The target was an IclR-ED domain-containing protein from unclassified Acidobacteriota, possibly one domain of a longer chain. Its site combined short stretches of strand with loops, one of them rich in charged residues.

Target sequence: MGSRAIDGLDLRGRARPYLDRLQDKFGETVFFCILDEGQVFYVEKVESQRSVRTACTVGSRAPAYCTAVGKAMLAELPDAEVNKIIHRWKLKPVTRNTITTASALKDELKAARTRGYAIDDEEKEEGLRCVGAAVRSHSGKLAAAMSISGPAFRMTKERVPEIGQAVMRAANELSAELGYEGRPLEVVRKAAGQSGLRSEPGESRPFFRAQ

The binder was a nanobody, numbered here sequentially along its chain.

Starting sequence: QVQLVESGGGLVQAGDSLRLSCAASGRSISDYPMAWFRQAPGKEREFVAAISKGSSLTYYADSVRGRFTISKDNAKNTVNLRMNSLKSEDTAIYYCAAGSGRFYGGVINPGEYDYWGQGTQVTVSS

Computed backbone of the complex, before any changes:
């Protein structure tokens, strides 16, 4: 019996209320994931009630580089660890939007860290858009990530900032519940409570890489 | 070029469950959006369920939503349809299909699918 298994069970139970509230608010599938051996591992979900919906099985794996939860988690890792994951799994093209170079991925991870959430903009599959944010333990180490995922025709680019803030807030609240003191990110402080600070009214066009 | 062969049909009672399987050969199912259609006697072929190329999205006809589950098994190169809480109106020949269209509204149109199986009969008695 490993402490990872015990910690994982406790973490799932603590996460569930946050996942439920996100699904209730937005109506899309909500996932809770960990990073295991450089891949996303799905540990919990609250599934959408809609006829067209995201279909991912708890217990399955996915690439980190082209998923919102994966990029959210990679953004919290040291560069050396990200490099090892890139080297091991490669950045294979899956769609025309997939990020396929290390430098482009690192730019995207930096943007995700600054924003407070990551975006999968049809990178894993055409027609799928997801938003995810990382959860940290009391030690500040990466613990997990949560996401909201759905078809791009409902998960529109115009909705992403609202959804992103909600996922980020839920992830940060869970992190605080776990004892994490909070991220010292300028985005969190600048965006806290000020409606007039939608960071970049004139930059809403690309919520994935600026490129 | 892909060939599709359905199996798993049969006679069941209302309320029962049944699992259909569609074995593909020639090409990998990971290259295609896949769907199940059905056709009752004297009726037109109707959409049942579809799954996207990468399996990240599913779409269900309203009549089967919540009761049927479509899935892919890439290792076995099969597309499956698990049918729970079967009703007499589910009686039909069920067809597996593979296409190349976008995974949205077009997915319900039989004309978006290039390859079809020969079908498997499902009969639900009350």
């Amino acid at each position: 019996m490993g402490s990872r298994a015990i910690d994982g069970l406790d973490l799932r139970g603590r996460a569930r209320p946050y996942l439920d509230r996100l699904q209730d608010k937005f109506g899309e599938t909500v996932f809770f994931c960990i990073l295991d051996e450089g891949q996303v591992f799905y540990v919990e979900k609250v599934e959408s009630q809609r006829s067209v919906r995201t279909a991912c099985t708890v217990g399955s794996r996915a690439p980190a580089y082209c998923t919102a939860v994966g990029k959210a988690m990679l953004a919290e890792l040291p560069d050396a660890e990200v490099n090892k994951i890139i080297h091991r799994w490669k950045l294979k093209p899956v769609t025309r939007n997939t990020i396929t170079t290390a430098s482009a991925l690192k730019d995207e991870l930096k943007a995700a860290r600054t924003r407070g959430y990551a975006i999968d903009d049809e990178e894993k599959e055409e027609g799928l858009r997801c938003v995810g944010a990382a959860v940290r333990s009391h030690s500040g180490k990466l613990a997990a990530a949560m996401s909201i995922s759905g078809p791009a025709f409902r998960m529109t680019k115009e909705r992403v900032p609202e959804i992103g803030q909600a996922v980020m807030r839920a992830a940060n609240e869970l992190s605080a519940e776990l004892g994490y003191e909070g991220r010292p990110l300028e985005v969190v402080r600048k965006a806290a409570g000020q409606s007039g600070l939608r960071s970049e009214p004139g930059e809403s066009r690309p919520f994935f890489r600026a490129q | 070029q892909v060939q599709l062969v359905e199996s798993g049909g049969g006679l069941v009672q209302a309320g029962d469950s049944l699992r259909l399987s569609c074995a593909a050969s020639g090409r990998s199912i990971s290259d295609y959006p896949m769907a199940w259609f059905r056709q009752a006697p004297g009726k037109e072929r109707e959409f049942v369920a579809a799954i996207s190329k990468g399996s990240s999205l599913t779409y269900y006809a309203d009549s089967v939503r919540g009761r049927f589950t479509i899935s892919k098994d890439n290792a076995k190169n099969t597309v499956n349809l698990r049918m729970n809480s079967l009703k007499s109106e589910d009686t039909a020949i069920y067809y597996c299909a593979a296409g190349s269209g976008r995974f949205y509204g077009g997915v319900i149109n039989p004309g978006e699918y290039d390859y079809w199986g020969q079908g498997t009969q499902v009969t639900v008695s009350s």

At the start, the binder's CDR2 and neighbouring framework ran alongside target residues 51 to 55, and CDR2 also hydrogen-bonded to the target's Glu125. CDR3 reached the target's Glu126 and Phe153. All structures and outcomes here were computed, not measured, with each effect judged at the predicted interface. Every replacement was made in the binder, starting from the current lead, the best design up to that point.

Step 1 changed lysine 53 to arginine, threonine 58 to proline and asparagine 109 to serine, and underperformed badly in silico. No reliable binding pose emerged. Thr58 in CDR2 had paired its backbone with the target's Arg53, and proline, which lacks an amide hydrogen, may have broken that pairing. The starting design remained the lead.

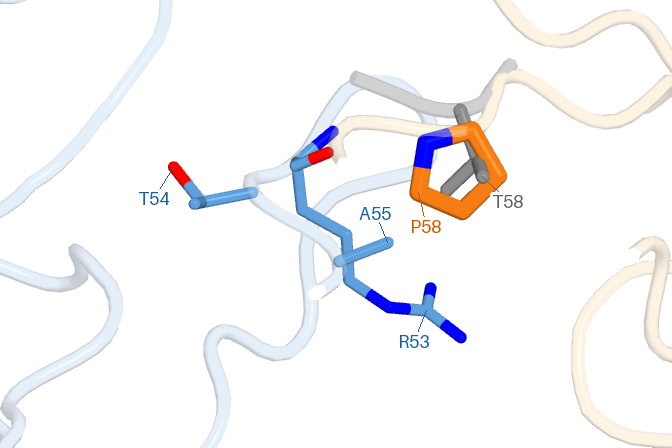
Threonine 58 to proline, overlaid on the earlier pose near target Arg53, Thr54 and Ala55, with the old side chain gray, the new one orange and target residues blue. These views use one predicted model apiece and draw its polar contacts as dashes; the text counts only contacts that most of the models share.

Step 2 took threonine 58 to valine, tyrosine 59 to glycine and glycine 105 to arginine. It outperformed the start in silico and became the current lead. Val58 kept the backbone bond and the packing against the target's Ala55, while Gly59 gave up most of tyrosine's contact with the target's Ser51 and Val52. In CDR3, Arg105 newly rested against target Phe153, and Phe103 against target Val52.

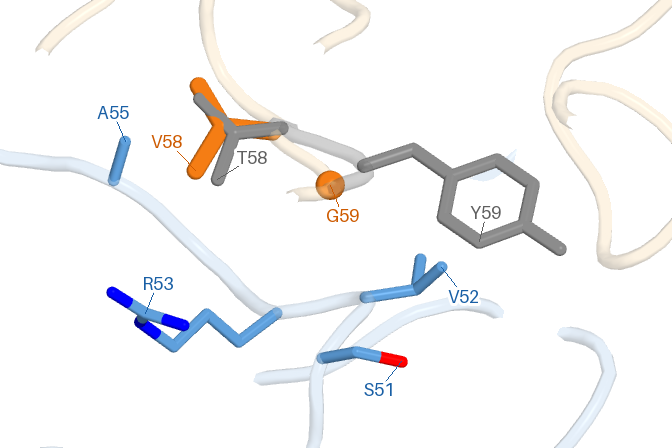
Threonine 58 to valine and tyrosine 59 to glycine, with target Ser51, Val52, Arg53 and Ala55.

In step 3, glycine 54 to asparagine was expected to help, and was carried forward. This CDR2 position kept its backbone bond to the target's Glu125, and now also packed against that residue and hydrogen-bonded to the backbone of target Lys124. A short amide side chain apparently suited the exposed polar groups of this loop.

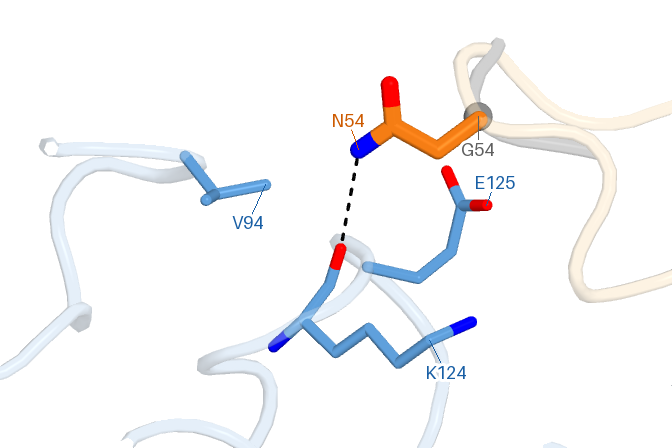
Glycine 54 to asparagine, beside target Val94, Lys124 and Glu125.

Step 4 combined serine 52 to asparagine, leucine 57 to valine and arginine 102 to glutamine, and was expected to hurt severely. The complex could not be placed with confidence. In the lead, Ser52 had bonded to target Glu125, Leu57 had covered target Gly127, Leu128 and Pro151, and Arg102 had formed a salt bridge with target Glu122. Disturbing any of these could have been responsible.

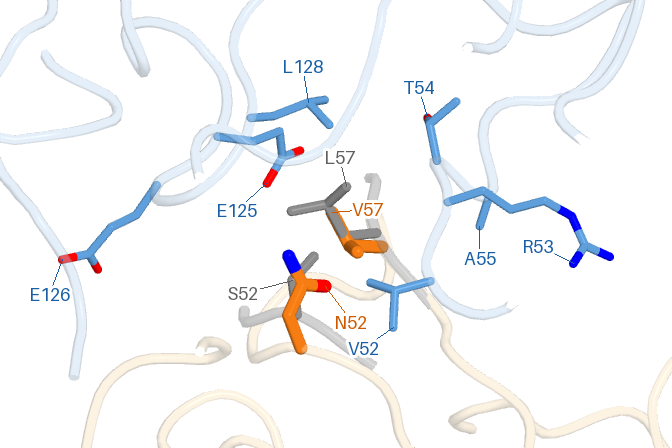
Leucine 57 to valine and serine 52 to asparagine, near target Val52, Glu125 and Leu128.

Step 5, glycine 59 to tyrosine, underperformed the lead in silico. The ring restored packing on the target's Ser51 and Val52, so the contacts did not explain the loss. This lone reversal did suggest that glycine had contributed to the gain in step 2.

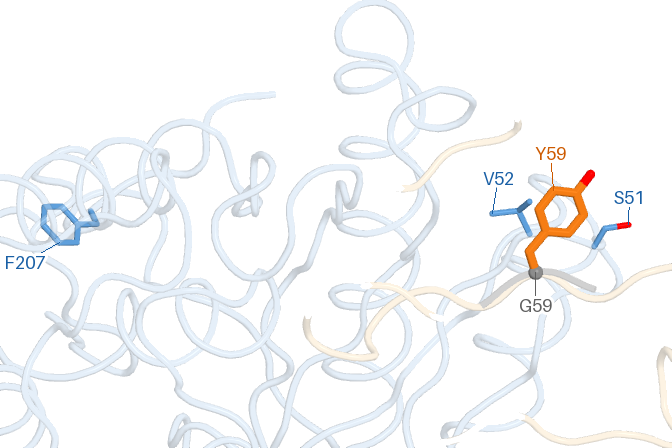
Glycine 59 to tyrosine, with target Ser51, Val52 and Phe207.

Serine 56 to histidine, leucine 57 to valine and arginine 102 to tryptophan made up step 6, which underperformed by a wide margin in silico. His56 in CDR2 lost serine's side-chain hydrogen bonds to target Lys124 and Glu125, and the shorter Val57 reached only target Leu128. Trp102 found no stable partner, and the binder's Phe103 left target Val52. The damage may have been cumulative.

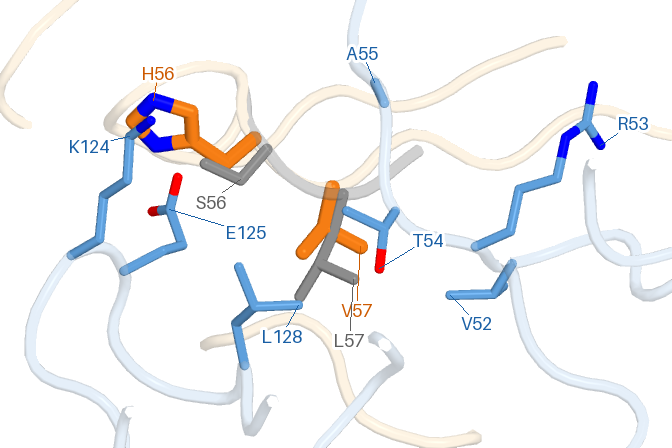
Serine 56 to histidine and leucine 57 to valine, near target Ala55, Lys124, Glu125 and Leu128.

Step 7 changed asparagine 54 to glutamate, leucine 57 to isoleucine and arginine 105 to lysine. It ran about level in silico, so the lead stood. Glu54 traded the bond to target Lys124 for packing on target Val94, Ile57 touched only target Leu128, and Lys105 still lay against target Phe153. The binder's Arg65 added contact with target Gln49, so gains and losses may have cancelled.

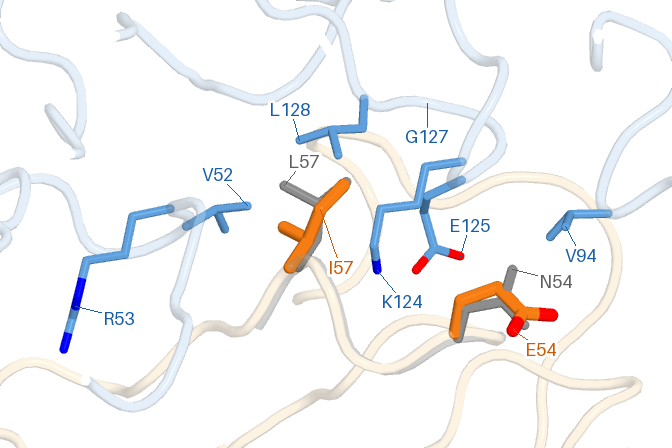
Leucine 57 to isoleucine and asparagine 54 to glutamate, with target Val94, Lys124, Glu125 and Leu128.

In step 8, arginine 102 to glutamate with glycine 106 to tyrosine was expected to hurt. The salt bridge gave way to a negative charge close to the target's Glu122 and Glu126, making repulsion the likely cause. Tyr106, also in CDR3, made no lasting contact.

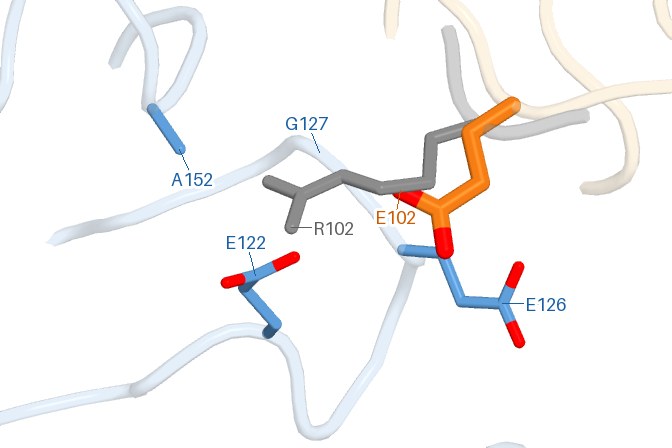
Arginine 102 to glutamate, near target Glu122 and Glu126.

Step 9 paired valine 58 to serine with arginine 105 to phenylalanine, and underperformed in silico. Ser58 kept its backbone bond but no longer packed on the target's Ala55, whereas Phe105 still met target Phe153. The lost nonpolar contact at 58 was the more visible explanation.

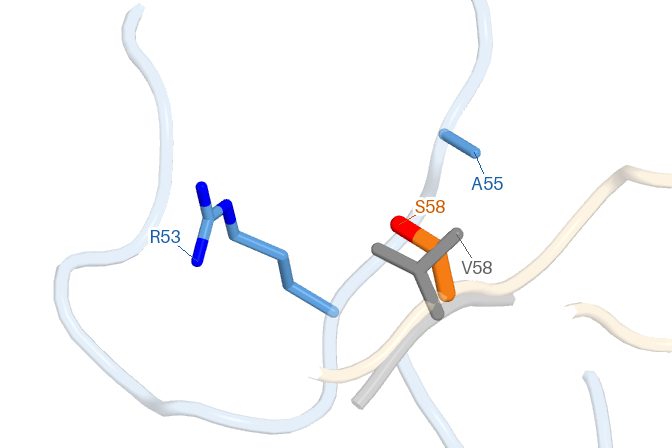
Valine 58 to serine, beside target Arg53 and Ala55.

Step 10 brought serine 56 to leucine and tyrosine 104 to serine. The pair outperformed the lead in silico and was kept. Leu56 preserved the backbone bonds and exchanged serine's side-chain hydrogen bonds for broader packing on the target's Lys124, Glu125 and Leu128. Position 104 in CDR3 only grazed target Phe153 before and after, though it could not be excluded as the source of the gain.

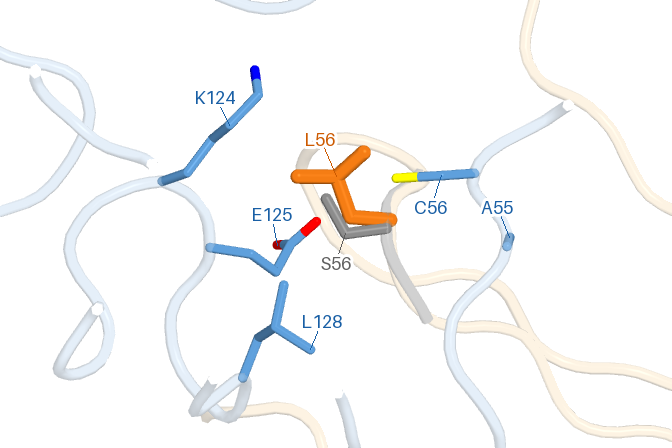
Serine 56 to leucine, with target Ala55, Lys124, Glu125 and Leu128.

Step 11, serine 28 to threonine, glycine 59 to tyrosine and glycine 99 to threonine, was expected to hurt. Positions 28 in CDR1 and 99 in CDR3 stayed clear of the target. Tyr59 again packed on target Ser51 and Val52, and this time the binder's Phe103 lost its contact with Val52. The result echoed step 5.

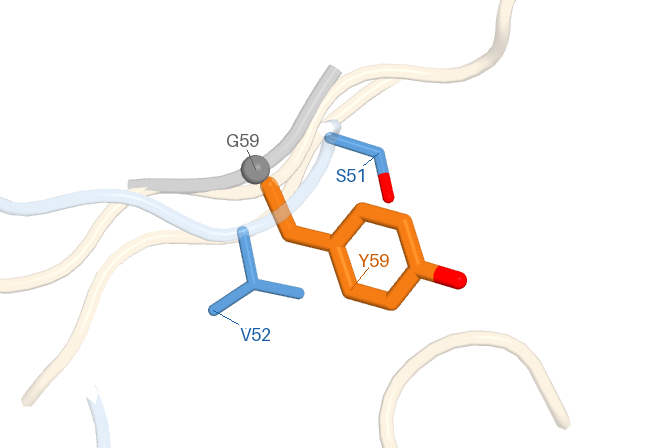
Glycine 59 to tyrosine, next to target Ser51 and Val52.

With serine 52 to tyrosine, leucine 56 to methionine and serine 104 to glycine, step 12 underperformed in silico. Tyr52 packed on target Val52 and Glu125 but lost the hydrogen bond to Glu125, against which the binder's Asn54 also stopped packing. Met56 added contact with target Cys56, and Gly104 remained peripheral. The large ring may have disturbed the close polar fit around Glu125.

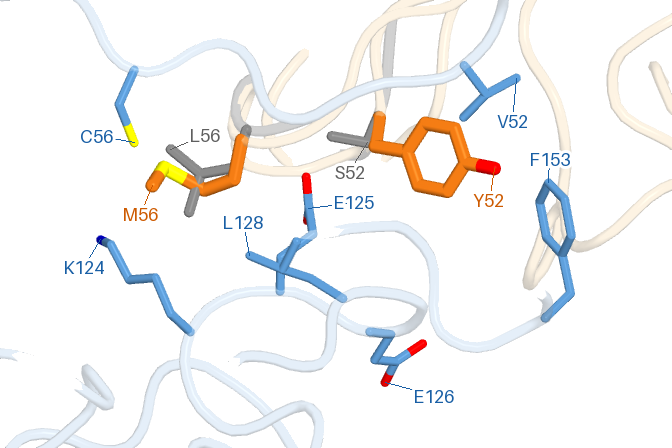
Leucine 56 to methionine and serine 52 to tyrosine, near target Val52, Cys56, Glu125 and Leu128.

Step 13 changed leucine 56 to serine, glycine 99 to threonine and serine 100 to threonine. It was expected to help and became the current lead. Ser56 recovered its hydrogen bonds to target Lys124 and Glu125. The binder's Arg65 bonded to the backbone of target Ser48, and its Arg102 no longer sat near the like-charged target Arg129. Neither threonine held a contact, though they may have shaped CDR3, so serine was not shown to beat leucine on its own.

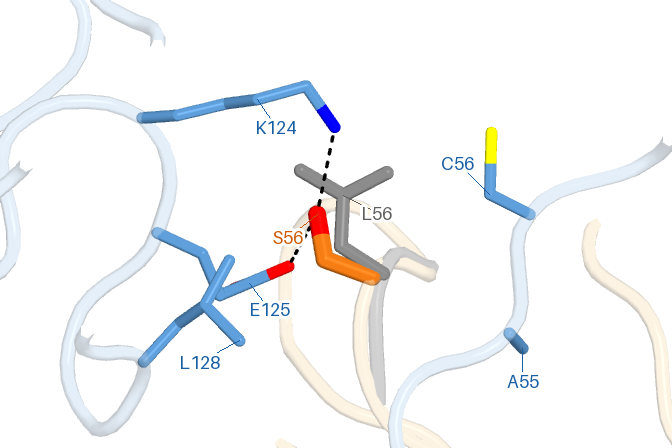
Leucine 56 to serine, with target Ala55, Lys124, Glu125 and Leu128.

Step 14 took lysine 53 to glutamate, leucine 57 to glutamate and arginine 102 to glutamate, and underperformed drastically in silico. No dependable pose was found. Lys53 and Arg102 had formed salt bridges with target Glu126 and Glu122, respectively. Reversing both charges probably brought repulsion, while Glu57 would have put a charge on a nonpolar patch.

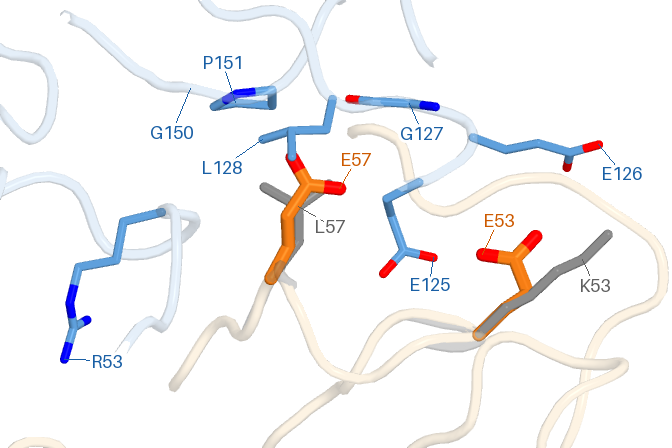
Leucine 57 to glutamate and lysine 53 to glutamate, overlaid on the earlier pose near target Glu125, Glu126, Leu128 and Pro151.

In step 15, serine 52 to glutamate, leucine 57 to phenylalanine and arginine 105 to glycine were together expected to hurt greatly. The binder's placement again became uncertain. Plausibly, Glu52 repelled target Glu125, Phe57 crowded the space beside target Leu128, or Gly105 gave up needed contact with target Phe153.

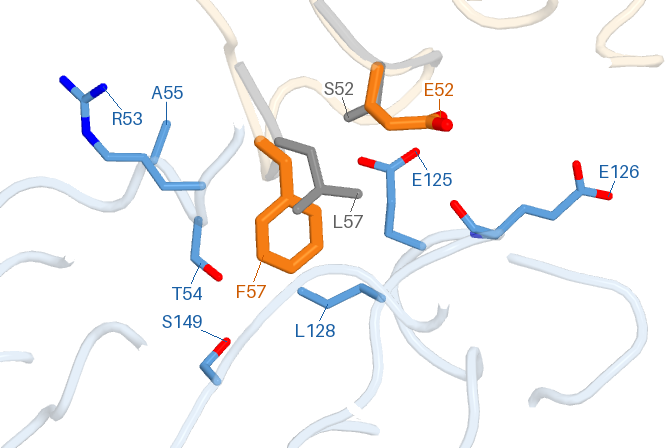
Leucine 57 to phenylalanine and serine 52 to glutamate, overlaid on the earlier pose near target Glu125, Glu126 and Leu128.

Step 16, serine 56 to glutamate with valine 58 to leucine, was expected to make little difference and was not kept. Glu56 replaced serine's side-chain hydrogen bonds with a salt bridge to target Lys124, which may have offset its nearness to Glu125. Leu58 made the same contacts as valine.

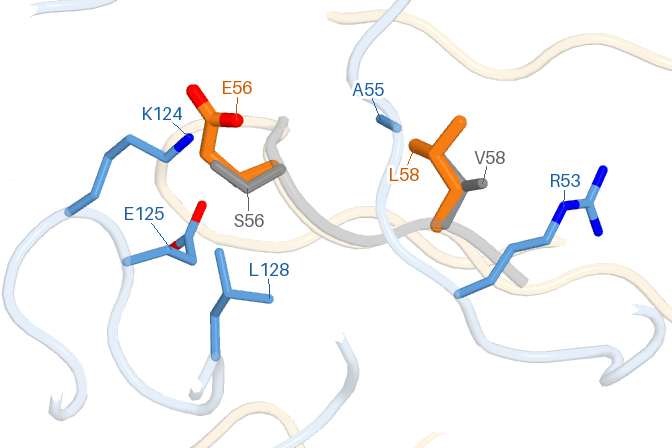
Serine 56 to glutamate and valine 58 to leucine, with target Arg53, Ala55, Lys124 and Glu125.

Serine 56 to asparagine, in step 17, roughly matched the lead in silico without displacing it. Asn56 kept the backbone bonds and the hydrogen bonds to target Lys124 and Glu125, so the amide seemed to do the hydroxyl's job.

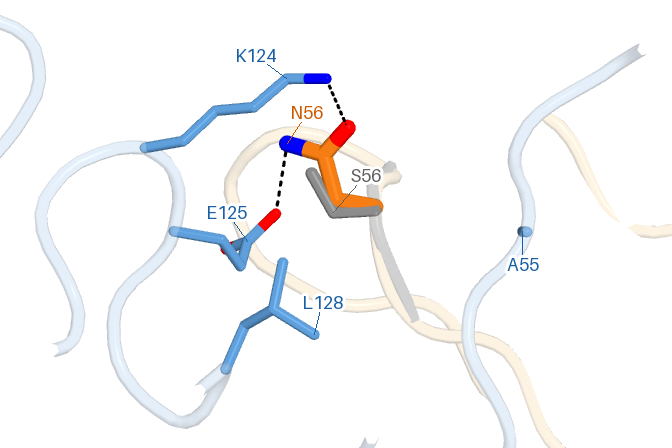
Serine 56 to asparagine, beside target Ala55, Lys124 and Glu125.

The best design overall came from step 13. It far outperformed the start in silico, with a confidently predicted interface, and carried the replacements Asn54, Val58, Gly59, Thr99, Thr100, Ser104 and Arg105.

Final sequence: QVQLVESGGGLVQAGDSLRLSCAASGRSISDYPMAWFRQAPGKEREFVAAISKNSSLVGYADSVRGRFTISKDNAKNTVNLRMNSLKSEDTAIYYCAATTGRFSRGVINPGEYDYWGQGTQVTVSS

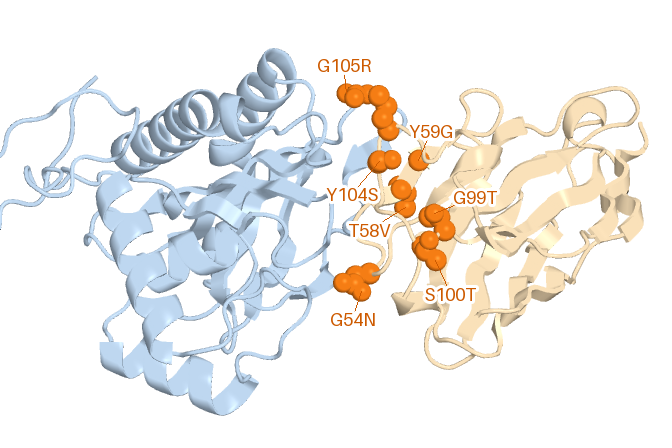
The whole final complex, with the target pale blue, the binder pale orange and side chains that differ from the start as orange spheres.

The predictions favored a binder anchored by CDR2. The backbones of binder residues 56, 58 and framework 60 paired with target Ala55, Arg53 and Ser51, while Ser52, Asn54 and Ser56 gathered small polar side chains around target Glu125. Position 56 tolerated varied chemistry, including asparagine, leucine and glutamate. Nonpolar packing was favored from Leu57 onto target Leu128 and Pro151, and from a branched residue at 58 onto target Ala55. Positive charges at binder positions 53 and 102 complemented target Glu126 and Glu122, with Phe103 against target Val52 and a long arginine or lysine at 105 against target Phe153.

The clearest single preferences were asparagine over glycine at binder position 54 and glycine over tyrosine at 59. On the less certain evidence of combined replacements, the predictions argued against proline or serine at 58, larger residues at 52, acidic residues at 53 and 102, and valine, phenylalanine or glutamate at 57.